# Fitting an antibody to a basic patch on methionine-tRNA ligase

This site on methionine-tRNA ligase posed a mixed chemical problem. Its strands and loops carried arginines and lysines, with positive tips on long hydrocarbon stems, interspersed with leucines and methionines. A binder had to cover the greasy surfaces while compensating any charged group that it pulled away from water.

The target sequence: MTPITKSQSDANAGNGTAPQKAKVKLEDFLKLEIRVGKIIVAERVQGSDKLLRLEFDFGNEKRQILAGIAQNYTPESLVGKQMPVIVNLEPRKMRGLESQGMILAIDAANDCALLHPNKEVPNGSRVT

The starting antibody Fv: VH: QVQLVQSGAEVKKPGSSVKVSCKASGGSINDYAFSWVRQAPGQGLEYLGEVIPYFDFLDYNKKFKGRVTITADKSTSTAYMELSSLRSEDTAVYYCAREPTIEVLNGDYPYYWGQGTMVTVSS VL: DVVMTQSPLSLPVTLGQPASISCRSSQSLLGLAGYMYLNWFQQRPGQSPRRLIYKALLRDSGVPDRFSGSGSGTDFTLKISRVEAEDVGVYYCMQKLKGPLTFGQGTKLEIK

Modelled complex:
């Protein structure tokens, strides 16, 4: 069982020796819960030039998420934007802050591109 | 049982640098914060800085004015602290400490301090 | 910087009696998650520090139940309900809310 996704390995030519993760079962991927949240607060984290503190509205709940995008985005540019969020990770703690999920973003060679729905959707919508 | 093992004692001249290592025996480096604290002879505890690899977070005590550099090596589960431009008042025991950033790990891998590294700065 | 002030700085105690150590912060230690980010450490003679209490109230794994933390906002207390010989050492409070992280001056506990 070795389906080779054709030239994705070739697409990594600029990446060099980046480690490739092991294959996972579909059932393991389905354990992730990914929902669309809307950013309602964005602010810088004291003591870090890389982290923003984001508050997301998922409709029936709100969550705080720490994200390493401060060098690419200003807080003001983010409020009101929707994006996919993994919401069932174990919370992580830092300096009296708690991160209750993880945004999905694109690592694009010295930049970080965010992901947005191509249409506005209800906050809390499931991503499949 | 988790242990933090630090590199051995060092005697240094003023103006030089020292790099202290702190190797963890268990757990993923991305699940922990590593902090550095020193204690001069007969004195209390003084914070140098902290790294949290999961968040790519670095924090330094501004008292040291850029003389402290803290790094972590995921492949060896080792944190490092380098103090440059050493002065006689930098003579101290230097401790690393590791703390989980995930509450579920508190029982298995609790907050723990290394054994300390004596750094003596003398002419 | 958040200033942490301990009292007393020296605490002689009769074996088997209670002990109490005060720690005051110059700013509130209440974080957004609703916890007070105050730790207590014990340093026995010749040893590395050991965490006893975190988030002001919670005992760390393996810490005897004779140790307890209390307080809120800016005023915190570490209590030892019955001091034992092994409790000799220096006790430090530390705030972990605002950088740089800061310690109290230490309280030296001795048996008399």
């Amino acid at each position: 069982m070795t389906p080779i996704t054709k030239s994705q390995s070739d697409a990594n030519a600029g990446n060099g020796t980046a480690p490739q993760k092991a294959k996972v079962k579909l059932e393991d991927f389905l354990k992730l819960e990914i929902r669309v949240g809307k950013i309602i607060v964005a602010e810088r984290v004291q003591g870090s030039d890389k982290l923003l503190r984001l508050e997301f509205d998922f409709g029936n709940e709100k969550r705080q998420i720490l994200a390493g995008i401060a060098q690419n985005y200003t807080p003001e540019s983010l409020v009101g934007k929707q994006m996919p969020v993994i919401v069932n990770l174990e919370p992580r703690k830092m300096r009296g802050l708690e991160s209750q999920g993880m945004i999905l973003a694109i690592d694009a060679a010295n930049d970080c591109a965010l992901l947005h729905p191509n249409k506005e959707v209800p906050n809390g919508s499931r991503v499949t | 049982q988790v242990q933090l093992v630090q590199s051995g004692a060092e005697v240094k001249k003023p103006g030089s640098s020292v790099k202290v290592s702190c190797k963890a025996s268990g757990g993923s480096i991305n699940d922990y914060a590593f902090s550095w604290v020193r204690q001069a002879p007969g004195q209390g505890l003084e914070y140098l800085g902290e790294v949290i690899p999961y968040f790519d977070f670095l924090d330094y005590n501004k008292k040291f004015k850029g003389r402290v550099t803290i790094t972590a090596d995921k492949s060896t589960s080792t944190a490092y602290m380098e103090l440059s431009s050493l002065r006689s008042e930098d003579t101290a025991v230097y401790y690393c400490a590791r703390e989980p950033t995930i509450e579920v790990l508190n029982g298995d891998y609790p907050y723990y301090w290394g054994q300390g590294t004596m750094v003596t700065v003398s002419s | 910087d958040v200033v942490m002030t301990q009292s007393p700085l020296s605490l002689p105690v009769t074996l088997g009696q209670p002990a109490s150590i005060s720690c005051r912060s110059s700013q509130s230690l209440l974080g957004l998650a609703g916890y007070m980010y105050l730790n207590w450490f014990q340093q026995r003679p010749g040893q590395s520090p050991r965490r006893l209490i975190y988030k002001a109230l919670l005992r760390d794994s393996g810490v005897p139940d004779r140790f307890s933390g209390s307080g809120s906002g800016t005023d915190f207390t570490l209590k030892i309900s019955r001091v034992e010989a092994e409790d000799v050492g220096v006790y430090y409070c530390m705030q972990k809310l605002k950088g740089p992280l800061t310690f109290g001056q230490g309280t030296k506990l001795e048996i008399k």

Binder residues are marked HC for heavy chain or LC for light chain, and numbering runs sequentially along each chain. Each variant was built on, and compared with, the best design so far, called the reference. All structures and binding effects were computed, with none measured at the bench.

## The heavy-chain loops facing target K93 and R95

Applied to the starting binder, HC F57I was predicted to be detrimental to binding. The phenylalanine, in CDR-H2, had rested against target G47, S48, L51, M94 and R95. The isoleucine variant could not be placed reliably, so its contacts were unknown. A short, branched side chain probably could not cover the surface that the flat ring had spanned. The phenylalanine stayed.

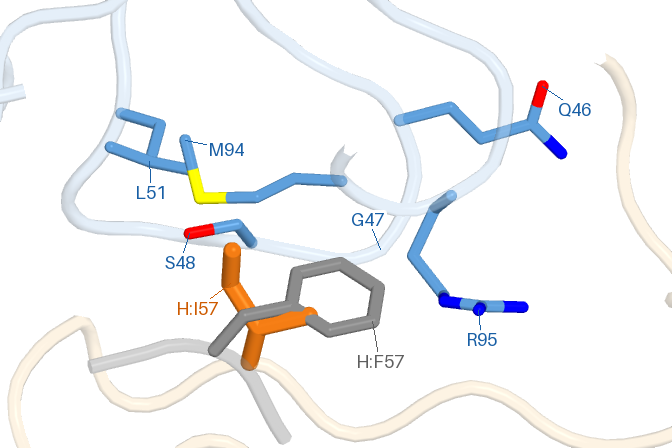
HC F57I near target S48, L51, M94 and R95, with the old side chain in gray, the new one in orange and target residues in blue. Each close-up shows one of several predicted models, with close polar atoms joined by dashes; the text counts only contacts that most of the models share.

In the modelled complex, the HC Y109D variant bound more favorably than the reference and replaced it. Neither side chain at this CDR-H3 position made a lasting contact with the target in this comparison, but nearby contacts shifted. HC E103 gave up its salt bridge to target K93 and settled against target P91, forming a backbone hydrogen bond, while HC N106 gained a hydrogen bond to target K93. The benefit may have come from a reseated loop, or from extra negative charge near a basic surface.

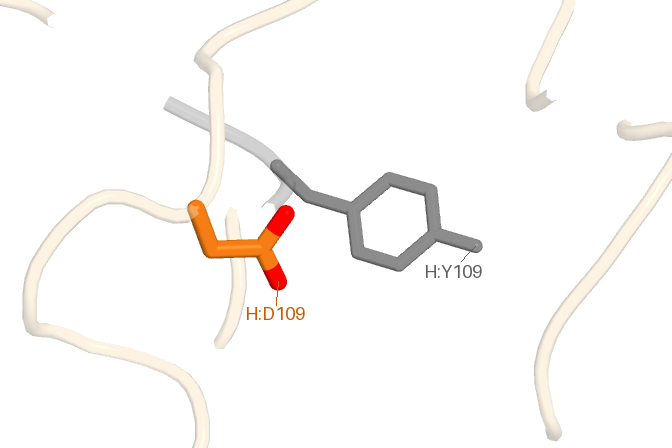
HC Y109D, with no target residue close enough to be drawn.

The HC E50S variant was predicted to bind far less avidly than the reference and was set aside. The CDR-H2 glutamate had formed a salt bridge with target R95, and with serine there was no dependable model of the complex. Serine is short and uncharged, so it presumably could neither reach the arginine as well nor offset its charge.

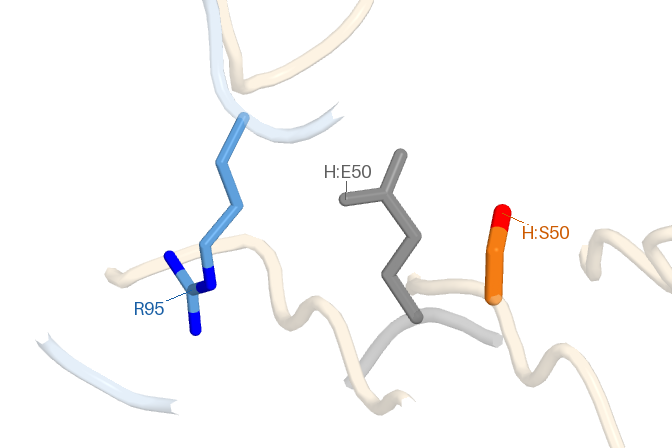
HC E50S beside target R95.

HC P100E against the reference: the predicted advantage went to the variant, which became the new reference. Proline and glutamate alike only grazed target K93 from this CDR-H3 position. Next door, HC T101 gained a hydrogen bond to target R92, while HC N106 lost its hold on target K93 and LC K98 lost contact with target Q46. Removing proline's backbone constraint may have let the loop adjust, and the added acid may have helped, but the contacts did not separate these explanations.

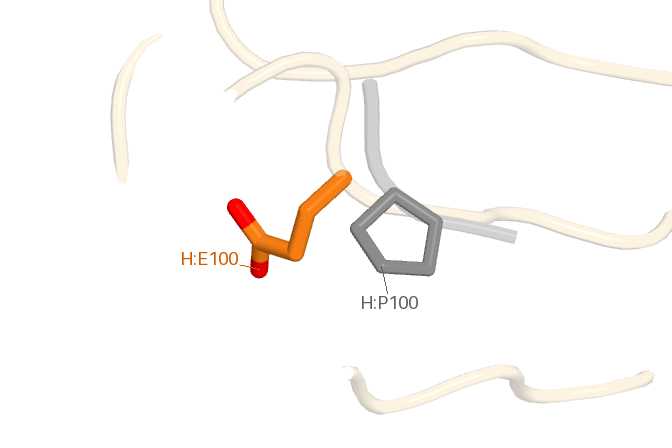
HC P100E, with no target residue within drawing range.

Changing the binder by HC D59I was predicted to be highly detrimental. The CDR-H2 aspartate had both lain against target R95 and formed a salt bridge with it. No trustworthy arrangement emerged for the isoleucine variant. Since isoleucine offers hydrocarbon surface but no charge, the result suggested that the ion pair mattered, even with HC E50 still present. The aspartate was retained.

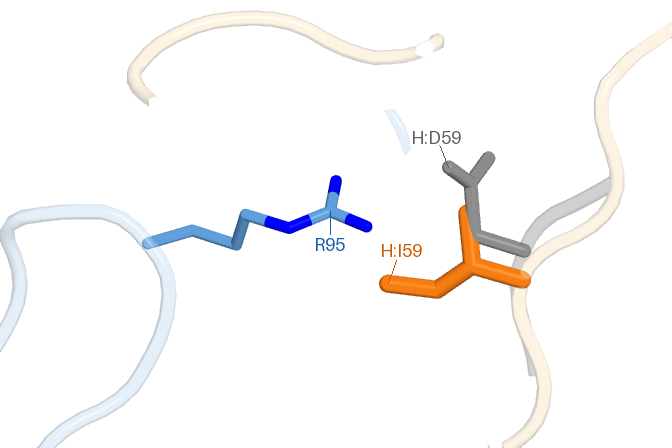
HC D59I near target R95, with the variant laid onto the earlier design's pose.

In the computed complex, the LC L101E variant bound less favorably than the reference and was dropped. The CDR-L3 leucine had packed against target R95, and glutamate exchanged that packing for a salt bridge. Elsewhere, LC L32 lost contact with target L97. With HC E50 and HC D59 already serving this arginine, another acid may have added too little to repay the cost of shedding water and crowding like charges.

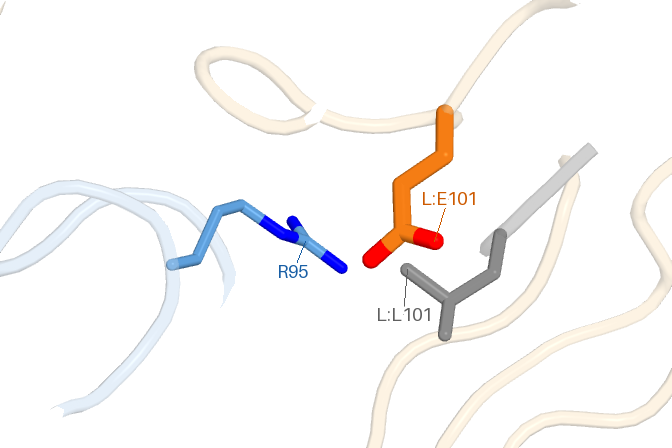
LC L101E beside target R95.

## The aromatic side chains of CDR-H2 and CDR-L1

The HC Y54Q variant was expected to bind much less avidly than the reference, which stood. The CDR-H2 tyrosine had leaned on target R92 and M102, whereas the glutamine variant's position on the target was uncertain. An aromatic ring offers a broad, rigid face to arginine and methionine, which a flexible amide probably could not reproduce.

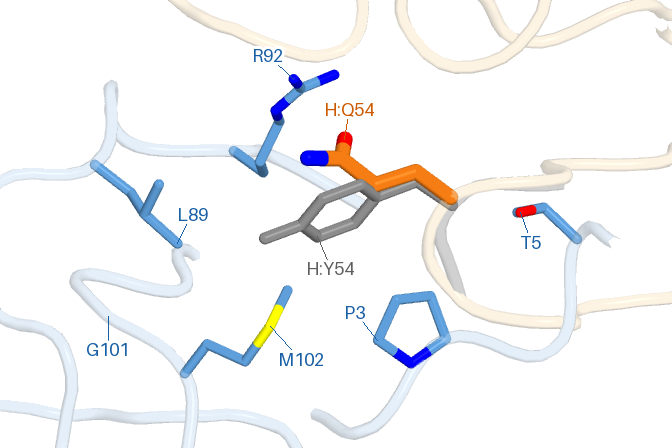
HC Y54Q overlaid on the earlier design's pose, among target residues including L89, R92 and M102.

Between HC F55W and the reference, predicted binding favored the variant, and the change was carried forward. Tryptophan kept the phenylalanine's packing against target L51, L66, R92, M94 and S99, and added a hydrogen bond to the backbone of target K93. Its ring has an NH donor that phenylalanine lacks, which plausibly explained the gain. That apparently outweighed the packing lost between HC I52 and target M94, and between HC Y54 and target M102.

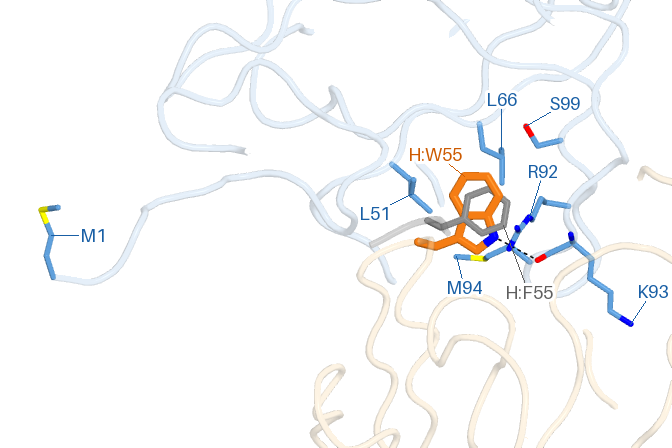
HC F55W among target L51, L66, R92, K93, M94 and S99.

Applied to this new reference, LC Y37W was predicted to weaken binding and was not kept. Both rings sat against target G96 from CDR-L1, so the contacts did not explain the loss. Unlike the tryptophan at HC 55, this one found no new partner for its larger ring.

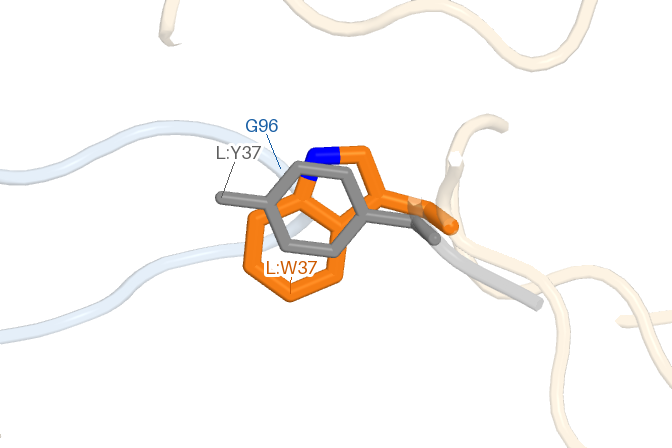
LC Y37W beside target G96.

## Around target P91 and R92

When modelled with the target, the HC E103F variant bound far less favorably than the reference. The CDR-H3 glutamate had packed against target P91 and shared a backbone hydrogen bond with it, though it also lay near the like charge of target E98. Phenylalanine removed that possible repulsion, yet the variant had no well-defined placement. The acid may have suited the broadly basic site, or the bulky ring may have disturbed the backbone pairing. Glutamate stayed.

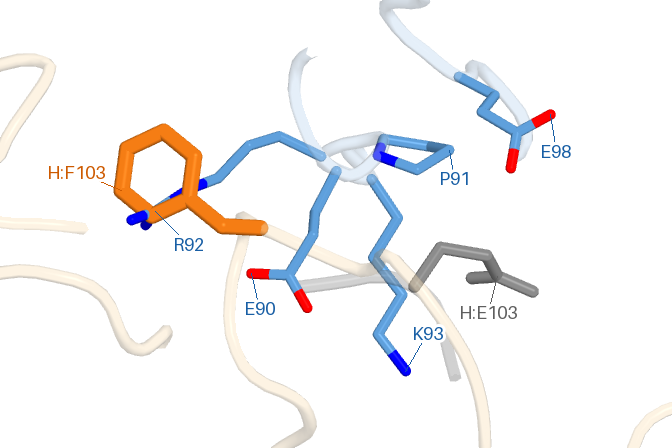
HC E103F superimposed on the earlier design's pose, with target E90, P91, R92, K93 and E98.

The HC D31K variant was predicted to hold the target much less avidly than the reference and was discarded. The CDR-H1 aspartate had made a salt bridge with target R92, whereas lysine hardly met that residue. Reversing the charge most likely turned an attraction into a repulsion.

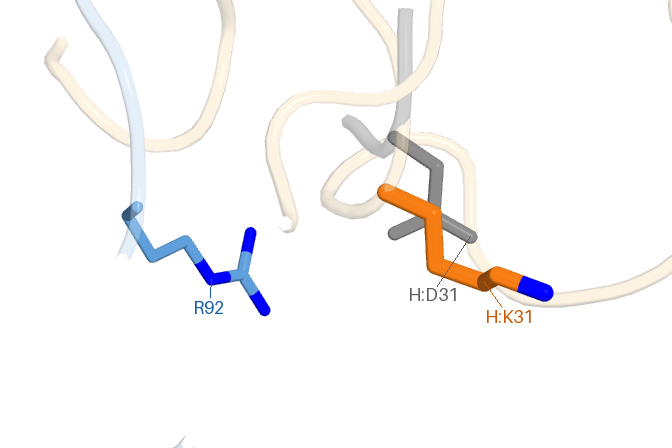
HC D31K beside target R92.

HC Y54E against the reference: a large predicted advantage to the reference. The tyrosine now packed against target R92 alone, and the glutamate variant could not be positioned with confidence. Although an acid can pair with arginine, it fared poorly here, as glutamine had. This pointed to a need for the ring that opposite charge could not satisfy.

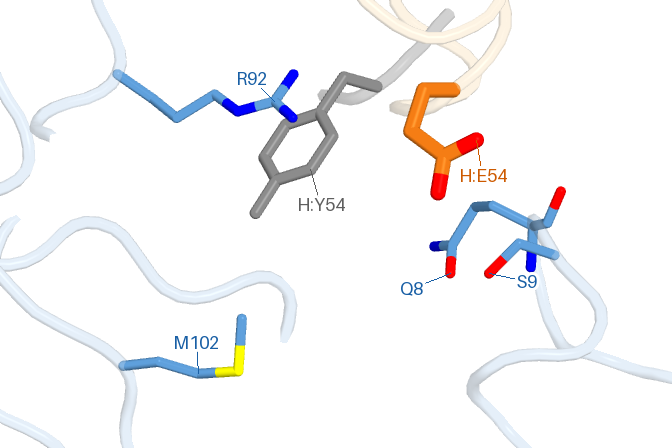
HC Y54E laid onto the earlier design's pose, with target Q8, S9, R92 and M102.

At the same position, HC Y54T was predicted to be very damaging to binding. The tyrosine's contact with target R92 again gave way to an unresolved complex. With an amide, an acid and a small alcohol all falling well short, the missing aromatic face was the simplest shared explanation. Tyrosine remained.

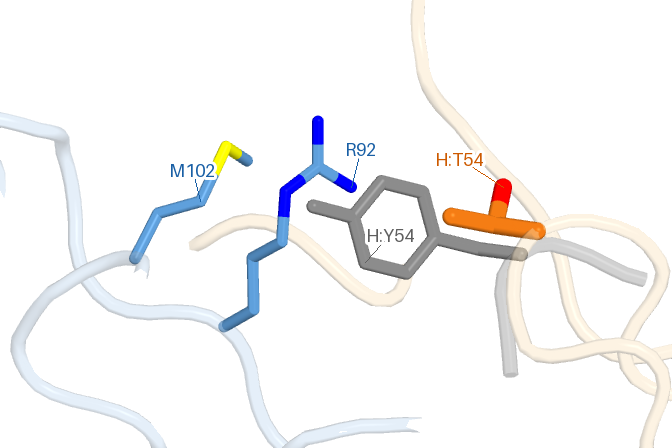
HC Y54T near target R92 and M102.

## CDR-H3 and CDR-L3 along target R92 to G96

In the predicted complex, the HC T101E variant bound much less favorably than the reference and was not adopted. Both residues made a backbone-to-backbone hydrogen bond with target K93, but only threonine also hydrogen-bonded to target R92. Glutamate formed no salt bridge in exchange. Where the two backbones ran so close, a compact polar side chain probably fitted better than a long, charged one.

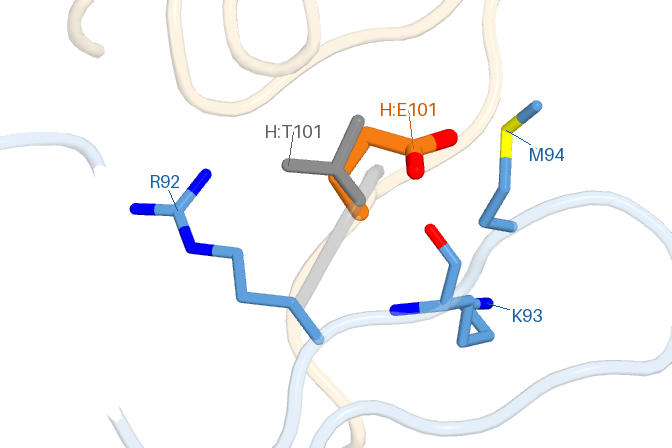
HC T101E alongside target R92, K93 and M94.

The LC L97H variant was expected to bind far less avidly, leaving the reference unchanged. Leucine and histidine both merely brushed target R95 and G96, so the contacts offered no explanation. The CDR-L3 leucine might have supported the antibody's own loop packing, though that was conjecture.

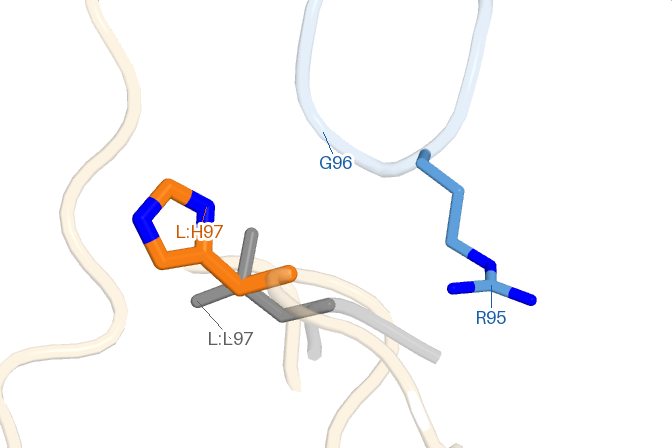
LC L97H near target R95 and G96.

## The whole interface

The best design combined HC Y109D, HC P100E and HC F55W: VH: QVQLVQSGAEVKKPGSSVKVSCKASGGSINDYAFSWVRQAPGQGLEYLGEVIPYWDFLDYNKKFKGRVTITADKSTSTAYMELSSLRSEDTAVYYCAREETIEVLNGDDPYYWGQGTMVTVSS VL: DVVMTQSPLSLPVTLGQPASISCRSSQSLLGLAGYMYLNWFQQRPGQSPRRLIYKALLRDSGVPDRFSGSGSGTDFTLKISRVEAEDVGVYYCMQKLKGPLTFGQGTKLEIK

It was predicted to bind far better than the start, with moderate confidence in the modelled interface. In this complex, HC D109 and HC E99 both formed salt bridges with target K93, although the aspartate had shown no stable contact when first introduced.

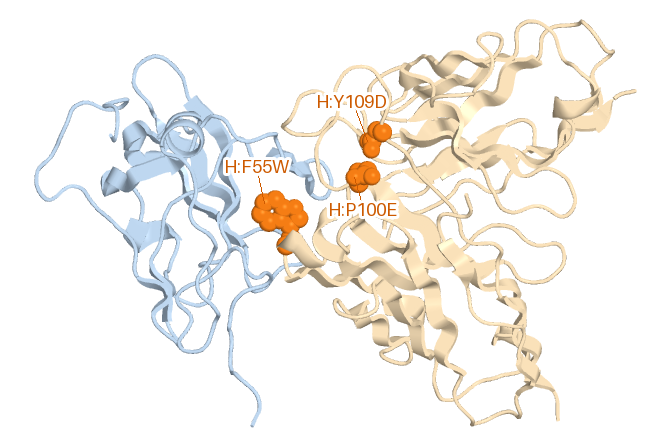
The final complex, with the target in pale blue, the binder in pale orange and side chains that differ from the start as orange spheres.

The predictions favored well-placed acids facing the target's basic residues: HC D31 for target R92, HC E50 and HC D59 for target R95, and an acidic CDR-H3 around target K93, including HC E100 and HC D109. They also favored aromatic faces in CDR-H2, with HC Y54 on target R92, HC F57 across target M94 and R95, and HC W55 combining packing with a hydrogen bond to the target backbone. Where CDR-H3 paired with that backbone, they preferred compact, polar HC T101 and acidic HC E103.

They disfavored removing or reversing the acids paired with the arginines, replacing HC Y54 or HC F57 with nonaromatic residues, enlarging LC Y37, and making LC L97 polar. Negative charge was no general remedy, since glutamate lowered predicted binding at HC 54, HC 101 and LC 101. At each of those positions, a neutral side chain already served a target arginine through packing or a hydrogen bond, and the predictions favored keeping it.